Researcher: The target is a Cupin 2 conserved barrel domain-containing protein from Nocardia: MNEWPDWITQLPQITPTFPAQGYLLAGDHGQLVFWQFRAETVVPTHQHGPQIGIVVAGHIELRTDTDTTRTLAAGEMFTLADQQPHAATVAANTLVLEVFADADRYRPTETAGRP

The starting antibody Fv, numbered sequentially along each chain, is: VH: EVQLVESGGGLVQPGGSLRLSCAASGFTISSYKMNWVRQAPGKGLEWVGEIFSSDGKVTTHYAESVKGRFTISRDDSKNSLYLQMNSLKTEDTAVYYCARLPDGDGNTLKYNNDDSPWGQGTTVTVSS VL: DIVMTQTPLSLSVTPGQPASISCKSSQSFSSKTAKRLINWVLQKPGQSPQRLIYEASKLDSGVPDRFSGSGSGTDFTLKISRVEAEDVGVYYCMQTFWFPTFGQGTKLEIK

In silico complex, binder last:
């Protein structure tokens, strides 16, 4: 199983509406979310503020309004502009790191948005 | 006993406007992605647009054929969905349905594929 | 957009005979979870559309077991093992992974 290190899993948790664990590292200039997807997860079309995402382990299939669906494997990165529509399928046993410019994107123990 | 009931259809001239309503019962519309779908006479189904809430913000998306002319809104206190149609064209002639279409994980606060209700439809005719 | 292409567009079937409808998508849906957003809708004459099959293969409540759905990747199939008079109508495949799109519809008639 792909797992985050203990010091990441000890960070404050967020509880999204999808079946994943999210660990939050927040600061004055933005947020990092360390996602653990144990089960395959499908997130249909949605949008939010700008972000960078990095697949750390496993893979995702990502579709945007400007690209057909493509597979992103470990080590690959994606960038989403402000309010860019996108949809994703996240494989089981996948770790994703998301980086948000918005320092208030998520709060601990609240239902969160989508990756 | 989930139900959707559309109203507001009628005859309108090209360039005119019309507002459709869809009253929901048996579920809270703000907890789900809601859709408008239309069907021109003798033709297939065409998605018109959607409305949903995520993180307290309301999002809408539209098919290219109606973008800029149609606006979807809802009134959560009345549990109702609306379609404002402006600059109507003869090709907008159709039966309009409101529907809760299947959704995936995390797009709304609730995911429930057990139901996918459609309304009975309301007819819009755009003719000189 | 994801294009859903149905074949055939029209079927005329003798009662008691099988029917098969194909739906091809312009995007692959190979994973178990991605297929959850592939559905079949039936519109009987004079009625509004109603869901028939969801998650590619699950029958909606009240649908007879002579209906079945299958498929993966880009290819999905709806089958009726023995067509009955009540099965007449137009069958649409649909995806809701991206902005929703429908196949063109397959009109089923009794010979």
């Amino acid at each position: 199983m792909n797992e985050w290190p203990d010091w990441i899993t000890q960070l404050p948790q967020i509880t999204p509406t999808f079946p994943a664990q999210g660990y939050l590292l927040a600061g004055d200039h933005g947020q990092l979310v360390f996602w653990q997807f144990r089960a395959e997860t499908v997130v249909p079309t949605h949008q939010h503020g700008p972000q960078i995402g990095i697949v750390v382990a496993g893979h995702i299939e990502l579709r945007t309004d400007t690209d057909t669906t493509r597979t992103l494997a470990a080590g690959e990165m994606f960038t989403l502009a402000d309010q860019q529509p996108h949809a994703a399928t996240v494989a089981a046993n996948t770790l994703v790191l998301e980086v948000f410019a918005d320092a208030d994107r998520y709060r601990p123990t609240e239902t969160a948005g989508r990756p | 006993e989930v139900q959707l009931v559309e109203s507001g259809g009628g005859l309108v001239q090209p360039g005119g406007s019309l507002r459709l309503s869809c009253a929901a019962s048996g579920f809270t519309i703000s907890s789900y992605k809601m859709n408008w779908v239309r069907q021109a006479p003798g033709k297939g189904l065409e998605w018109v647009g959607e409305i949903f809430s995520s993180d307290g913000k309301v999002t809408t998306h539209y098919a290219e054929s109606v973008k800029g002319r149609f606006t979807i809104s809802r009134d959560d206190s009345k549990n109702s969905l609306y379609l404002q149609m402006n600059s109507l064209k003869t090709e907008d002639t159709a039966v309009y349905y409101c529907a809760r279409l299947p959704d995936g994980d995390g797009n709304t606060l609730k995911y429930n594929n057990d139901d996918s209700p459609w309304g009975q439809g309301t007819t819009v005719t755009v003719s000189s | 957009d994801i294009v859903m292409t149905q074949t055939p567009l029209s079927l005329s079937v003798t009662p008691g005979q099988p029917a098969s409808i194909s739906c091809k998508s312009s995007q692959s849906f190979s994973s178990k979870t991605a297929k959850r957003l592939i559905n079949w809708v039936l519109q009987k004459p004079g009625q509004s559309p109603q869901r028939l099959i969801y998650e590619a293969s699950k029958l909606d409540s009240g649908v007879p077991d002579r209906f079945s759905g299958s498929g993966s990747g880009t290819d999905f199939t709806l089958k009726i093992s023995r067509v009955e008079a009540e099965d007449v109508g137009v069958y649409y495949c649909m995806q809701t992974f991206w902005f929703p799109t429908f196949g063109q519809g397959t009109k089923l008639e009794i010979k």

Structures and binding outcomes alike are computed here, not measured.

How does a mutant with heavy D55L in CDR-H2 and heavy D105A and L109F in CDR-H3 fare?

Modeller: It ranks far worse than the start and cannot be placed reliably. Originally, heavy Asp55 forms a salt bridge with target Arg105, heavy Asp105 hydrogen-bonds to the target Val42 backbone, and heavy Leu109 only grazes the surface. Removing the carboxylates may hurt, but no swap is isolated.

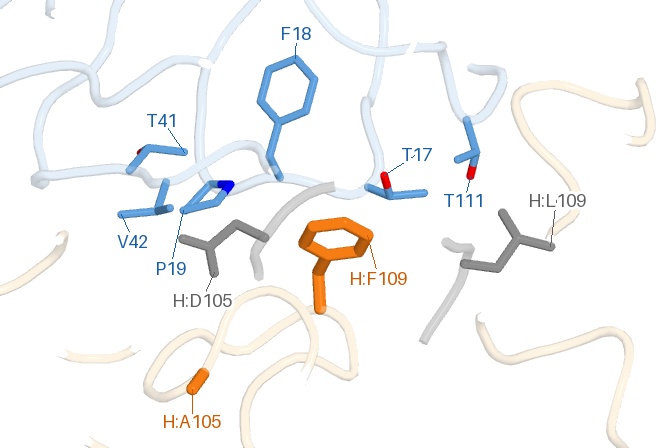
Heavy D105A and L109F overlaid on the earlier pose near target Thr17 and Val42, with old side chains gray, new ones orange and target residues blue. Here and below, any dashes link polar atoms that lie close in one sampled model; the text counts only contacts that most of the models share.

Researcher: What about light F97V, in CDR-L3?

Modeller: Predicted binding is much weaker, with no dependable pose. Light Phe97 rests against target strand residues Val42, Ala87 and Ala88, and valine is probably too short to cover that nonpolar patch.

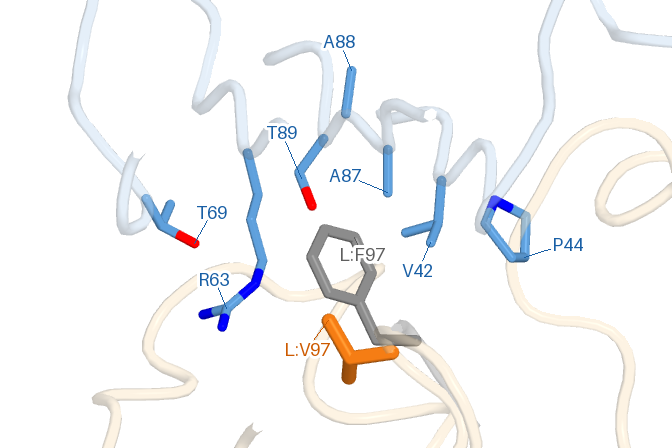
Light F97V overlaid on the earlier pose near target Val42, Ala87 and Ala88.

Researcher: And heavy N107Y, in CDR-H3?

Modeller: It ranks about level, so the start remains the running best. Asparagine skims target Pro44 and Thr45, whereas tyrosine lies against target His46. Heavy Lys33 also gains a hydrogen bond to the target Thr45 backbone, yet the additions bring no clear advantage.

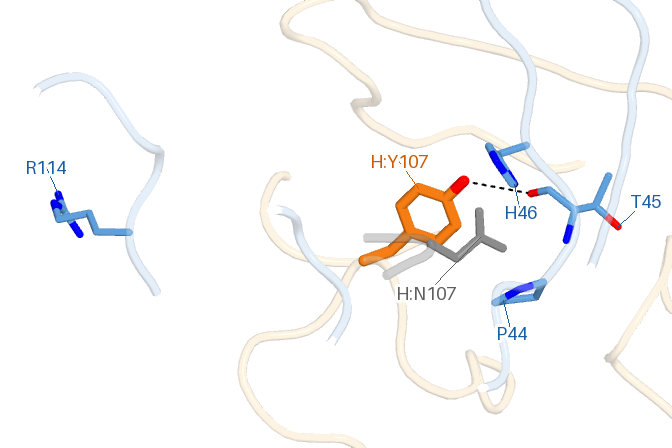
Heavy N107Y beside target Pro44, Thr45 and His46.

Researcher: What happens with light S31D in CDR-L1 and light W98R in CDR-L3?

Modeller: The calculation strongly disfavors the pair and leaves its placement uncertain. Light Ser31 hydrogen-bonds to target Glu40, which aspartate could repel. Light Trp98 spreads across target Thr45, Arg63 to Asp65 and Pro85 to Ala87, a surface arginine probably covers poorly. Either swap could be responsible.

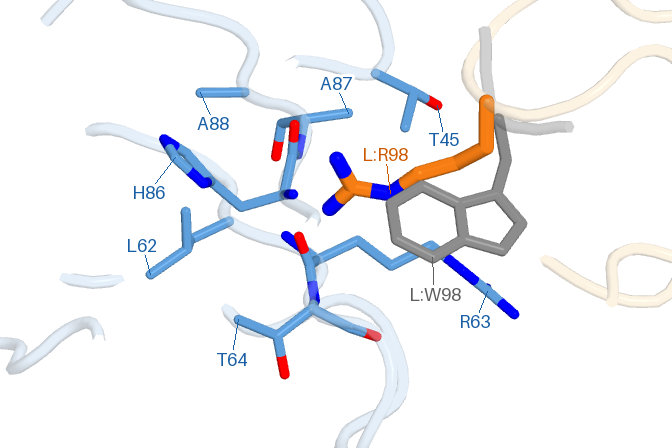
Light W98R overlaid on the earlier pose near target Thr45, Arg63 and His86.

Researcher: How does heavy F52L, in CDR-H2, compare?

Modeller: It comes out ahead in the prediction and becomes the running best. Phenylalanine only brushes target Thr45 and His46, while leucine settles against target Gln47 in a shifted pose. Heavy Ser54 and Asp55 gain hydrogen bonds to the target backbone at Gln47 and Gly49, respectively. The smaller side chain may allow better seating along this loop, although heavy Asp55 nears the like-charged target Asp102 and heavy Asp105 loses its bonds to target Val42.

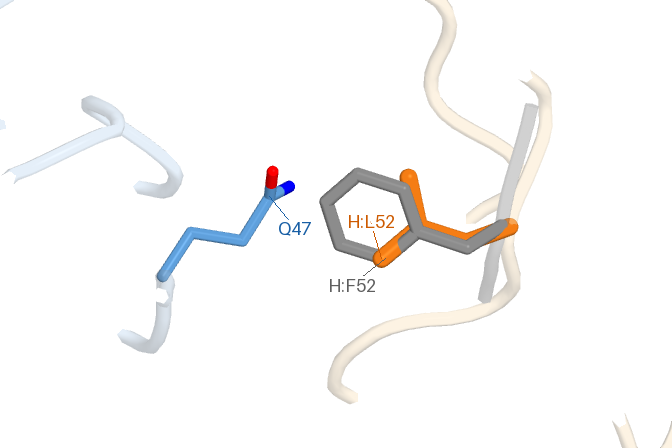
Heavy F52L beside target Gln47, with the old binder overlaid on the new pose.

Researcher: With that carried forward, what does heavy K33A in CDR-H1 do?

Modeller: It falls far behind, and no trustworthy pose emerges. Heavy Lys33 makes only marginal contact with target Thr45, so the contacts do not explain this loss.

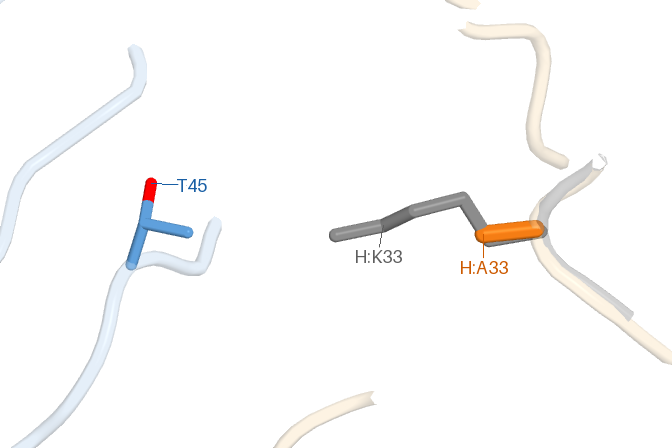
Heavy K33A overlaid on the earlier pose near target Thr45.

Researcher: What about heavy G104F and G106Y, both in CDR-H3?

Modeller: Predicted binding is stronger, and both swaps join the running best. The glycines hardly reach the target. Heavy Phe104 now nestles against target Phe18, Val43, Pro44 and His46, while heavy Tyr106 meets target His46 and His48 and hydrogen-bonds through its backbone to target Arg105. The rings plausibly fill unused space, though their separate contributions are unknown.

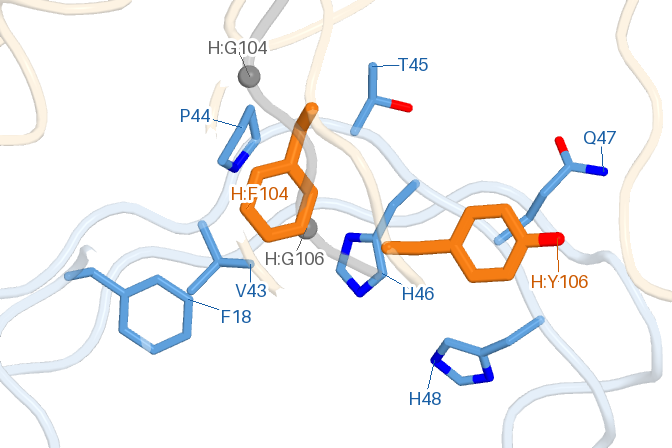
Heavy G104F and G106Y among target Phe18, Val43, Pro44, His46 and His48.

Researcher: And heavy Y106H with light W98V?

Modeller: That mutant ranks far worse, with no reliable placement. Histidine shrinks the ring facing target His46 and His48, and valine removes the broad indole lying across target Arg63 and its neighbors. I suspect the tryptophan loss, but the swaps cannot be separated.

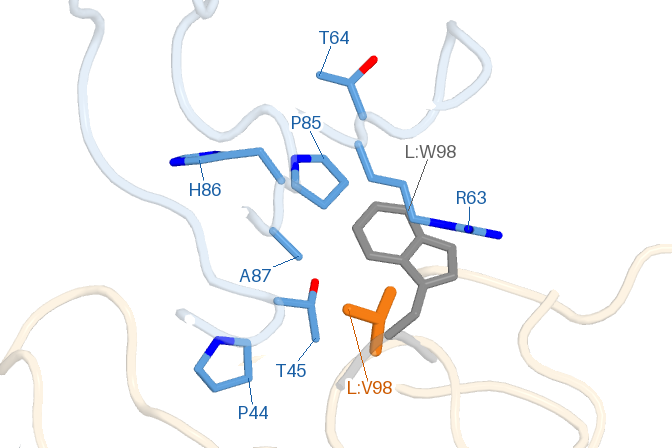
Light W98V overlaid on the earlier pose near target Arg63, Pro85 and His86.

Researcher: How do heavy L109P, light R36Y in CDR-L1 and light F97V fare together?

Modeller: They come out behind. In the running best, heavy Leu109 sits among target Pro16, Phe18, Trp35 and Tyr106, with backbone hydrogen bonds to target Thr17. Proline, which lacks an amide hydrogen, loses those bonds and contacts target Thr15 and Phe18. Light Tyr36 drops arginine's bonds to target Thr17. Light Val97 keeps target Val42 and a backbone bond to Thr45, but gives up Pro44, Ala87 and Ala88. Each loss may contribute.

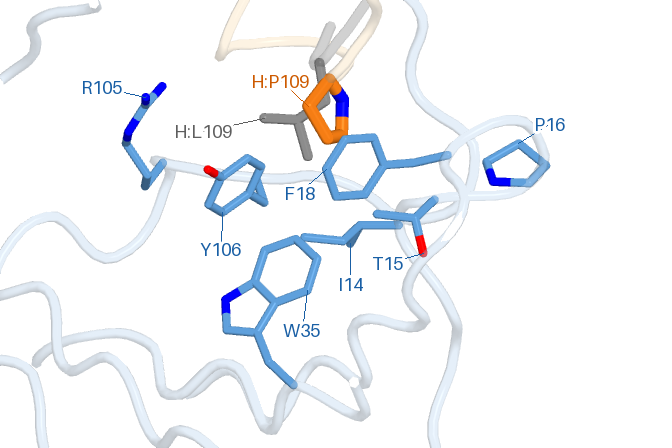
Heavy L109P near target Thr15, Pro16, Phe18 and Trp35.

Researcher: What of heavy Y106P and Y111G in CDR-H3, plus light F99K in CDR-L3?

Modeller: This mutant is heavily disfavored and adopts a different pose. Heavy Gly111 loses tyrosine's contact with target Pro44 and its hydrogen bond to the target Val42 backbone. Heavy position 106 moves from the target histidines to Arg107, and light position 99 trades target Pro85 for a salt bridge with Glu110. The new charge pair apparently does not compensate.

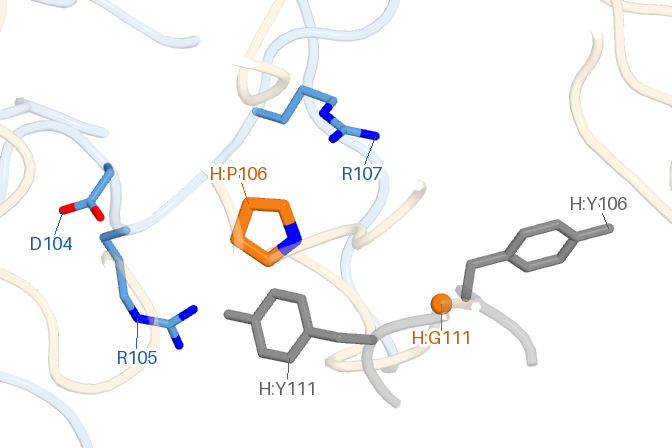
Heavy Y106P and Y111G near target Asp104, Arg105 and Arg107, with the old binder overlaid on the new pose.

Researcher: And light S31Y, F97I and F99S?

Modeller: Predicted binding is far weaker, and the pose is unresolved. Light Ser31 is only in glancing contact beforehand, but light Phe97 covers the patch around target Ala87 and light Phe99 leans on target Pro85. Losing both rings is a plausible cause, though the added tyrosine could also interfere.

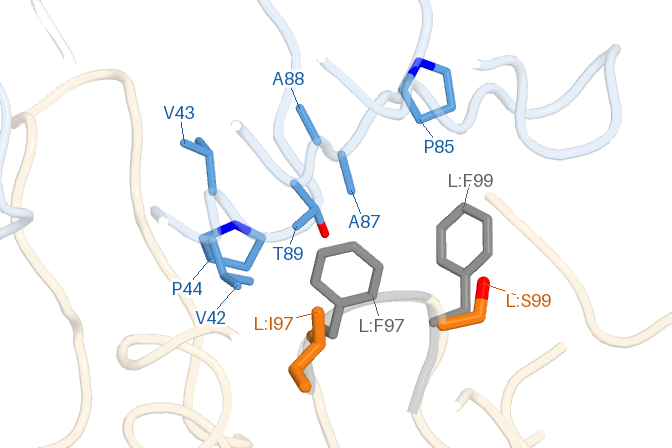
Light F97I and F99S overlaid on the earlier pose near target Val42, Pro85 and Ala87.

Researcher: What happens with heavy Y106P alongside light S30H and R36N in CDR-L1?

Modeller: It ranks far better and becomes the running best. Heavy Pro106 keeps the target His46 contact and the backbone bond to target Arg105, while releasing His48. Light His30 rests on target Glu40, which serine only grazes, and light Asn36 gives up arginine's bonds to target Thr17. Proline may stiffen CDR-H3 in a useful shape, but the contacts do not explain so large a gain. Its appearance in a heavily disfavored mutant too suggests that the accompanying swaps matter.

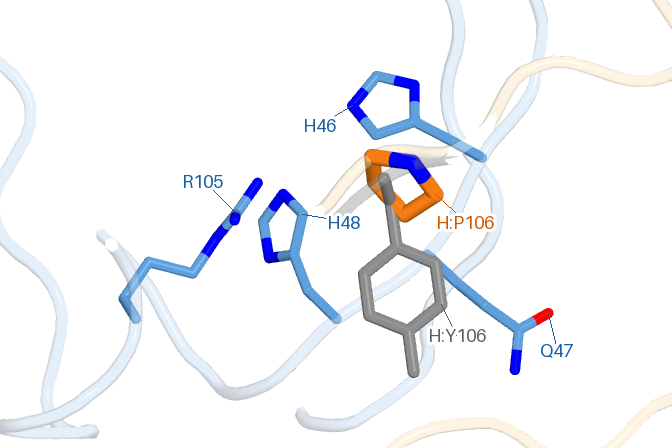
Heavy Y106P beside target His46, His48 and Arg105.

Researcher: From there, how does heavy P106Q do?

Modeller: It comes out far behind. Glutamine retains proline's contacts and adds hydrogen bonds to target Gln47. However, heavy Ser54 loses target Gln47 and Gln83, and heavy Asp55 loses its bond to target Gly49. Glutamine may compete with CDR-H2 for this loop, or leave CDR-H3 too flexible.

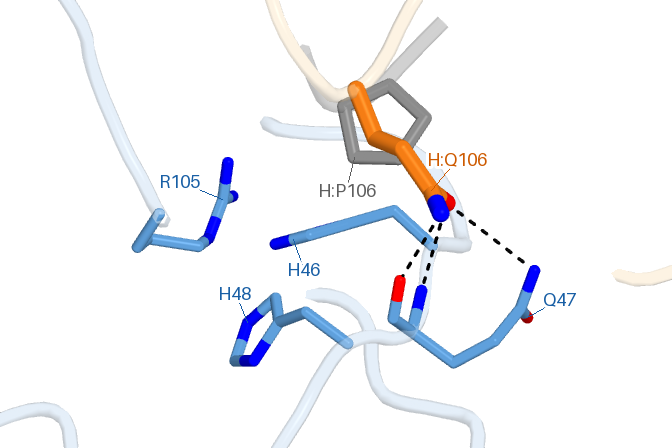
Heavy P106Q beside target His46, Gln47 and Arg105.

Researcher: And heavy L109G?

Modeller: It ranks worse. Glycine makes a backbone hydrogen bond to target Thr17 but abandons leucine's contacts with target Pro16, Trp35 and Tyr106. That largely nonpolar surface seems to need a side chain covering it.

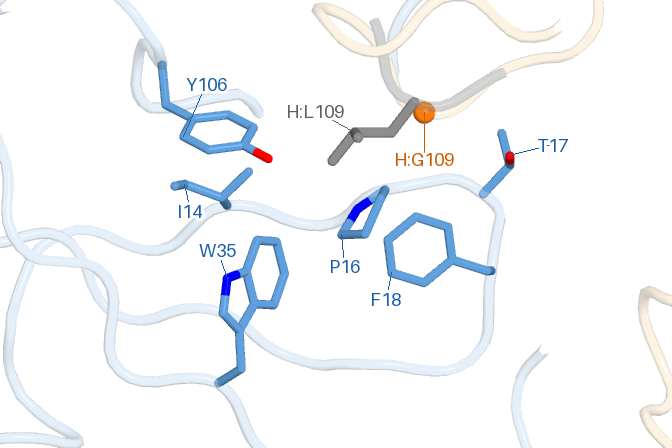
Heavy L109G near target Pro16, Thr17, Trp35 and Tyr106.

Researcher: What about heavy S31K in CDR-H1, heavy L109F and light F97L?

Modeller: The calculation disfavors them. Heavy position 31 has no lasting contact either way. Heavy Phe109 keeps target Trp35 and Tyr106, exchanging Pro16 for Ile14 and Phe18. Light Leu97 holds target Val42 and Pro44 but misses Ala87 and Ala88. That fits a preference for phenylalanine at light 97, without isolating it.

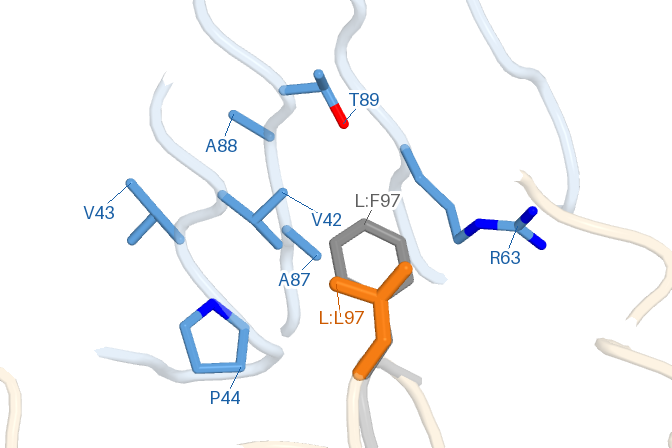
Light F97L near target Val42, Pro44, Ala87 and Ala88.

Researcher: How does light H30S compare?

Modeller: The prediction is essentially unchanged, so the running best keeps histidine. Serine replaces the ring's contact with target Glu40 by a hydrogen bond. This reversal suggests that the earlier large gain owes more to heavy Y106P, light R36N or both.

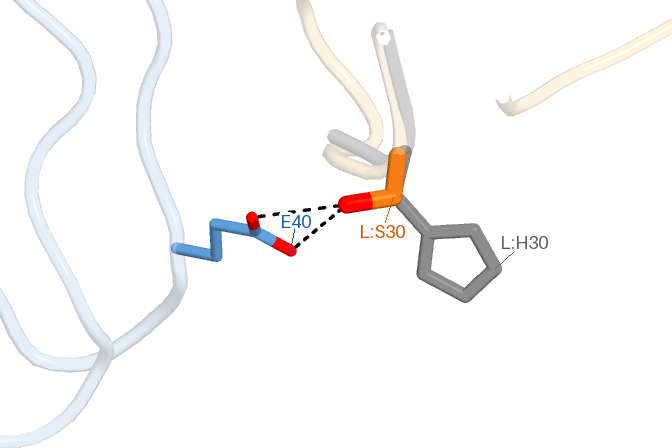
Light H30S beside target Glu40.

Researcher: Which design ranks best overall?

Modeller: The one carrying heavy F52L, G104F and G106P with light S30H and R36N. It ranks far better than the start, with a confidently predicted interface. Its sequence is: VH: EVQLVESGGGLVQPGGSLRLSCAASGFTISSYKMNWVRQAPGKGLEWVGEILSSDGKVTTHYAESVKGRFTISRDDSKNSLYLQMNSLKTEDTAVYYCARLPDFDPNTLKYNNDDSPWGQGTTVTVSS VL: DIVMTQTPLSLSVTPGQPASISCKSSQSFHSKTAKNLINWVLQKPGQSPQRLIYEASKLDSGVPDRFSGSGSGTDFTLKISRVEAEDVGVYYCMQTFWFPTFGQGTKLEIK

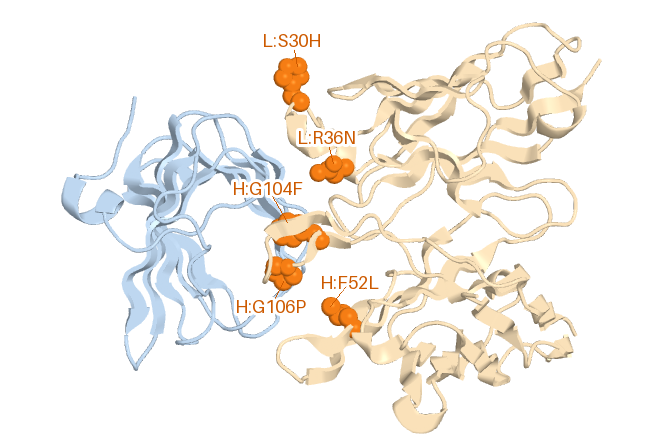
The whole final complex, with the target pale blue, the binder pale orange and side chains that differ from the start as orange spheres.

Researcher: What does this target want from a binder?

Modeller: The predictions favor aromatic coverage from CDR-L3: light Phe97 over target Val42, Pro44, Ala87 and Ala88, light Trp98 across target Arg63 and His86, and light Phe99 against target Pro85. Only Phe97 has support from a lone swap. In heavy CDR-H3, they favor a combination of a ring at 104 near target Phe18, proline at 106 against target His46, and leucine at 109 against target Trp35. Around target Gln47, they prefer leucine to phenylalanine at heavy 52, with polar heavy Ser54 and Asp55 supplying hydrogen bonds.

They disfavor replacing the CDR-L3 rings, stripping the side chain from heavy Leu109 or Lys33, and adding hydrogen bonds at heavy 106 at the expense of CDR-H2's contacts.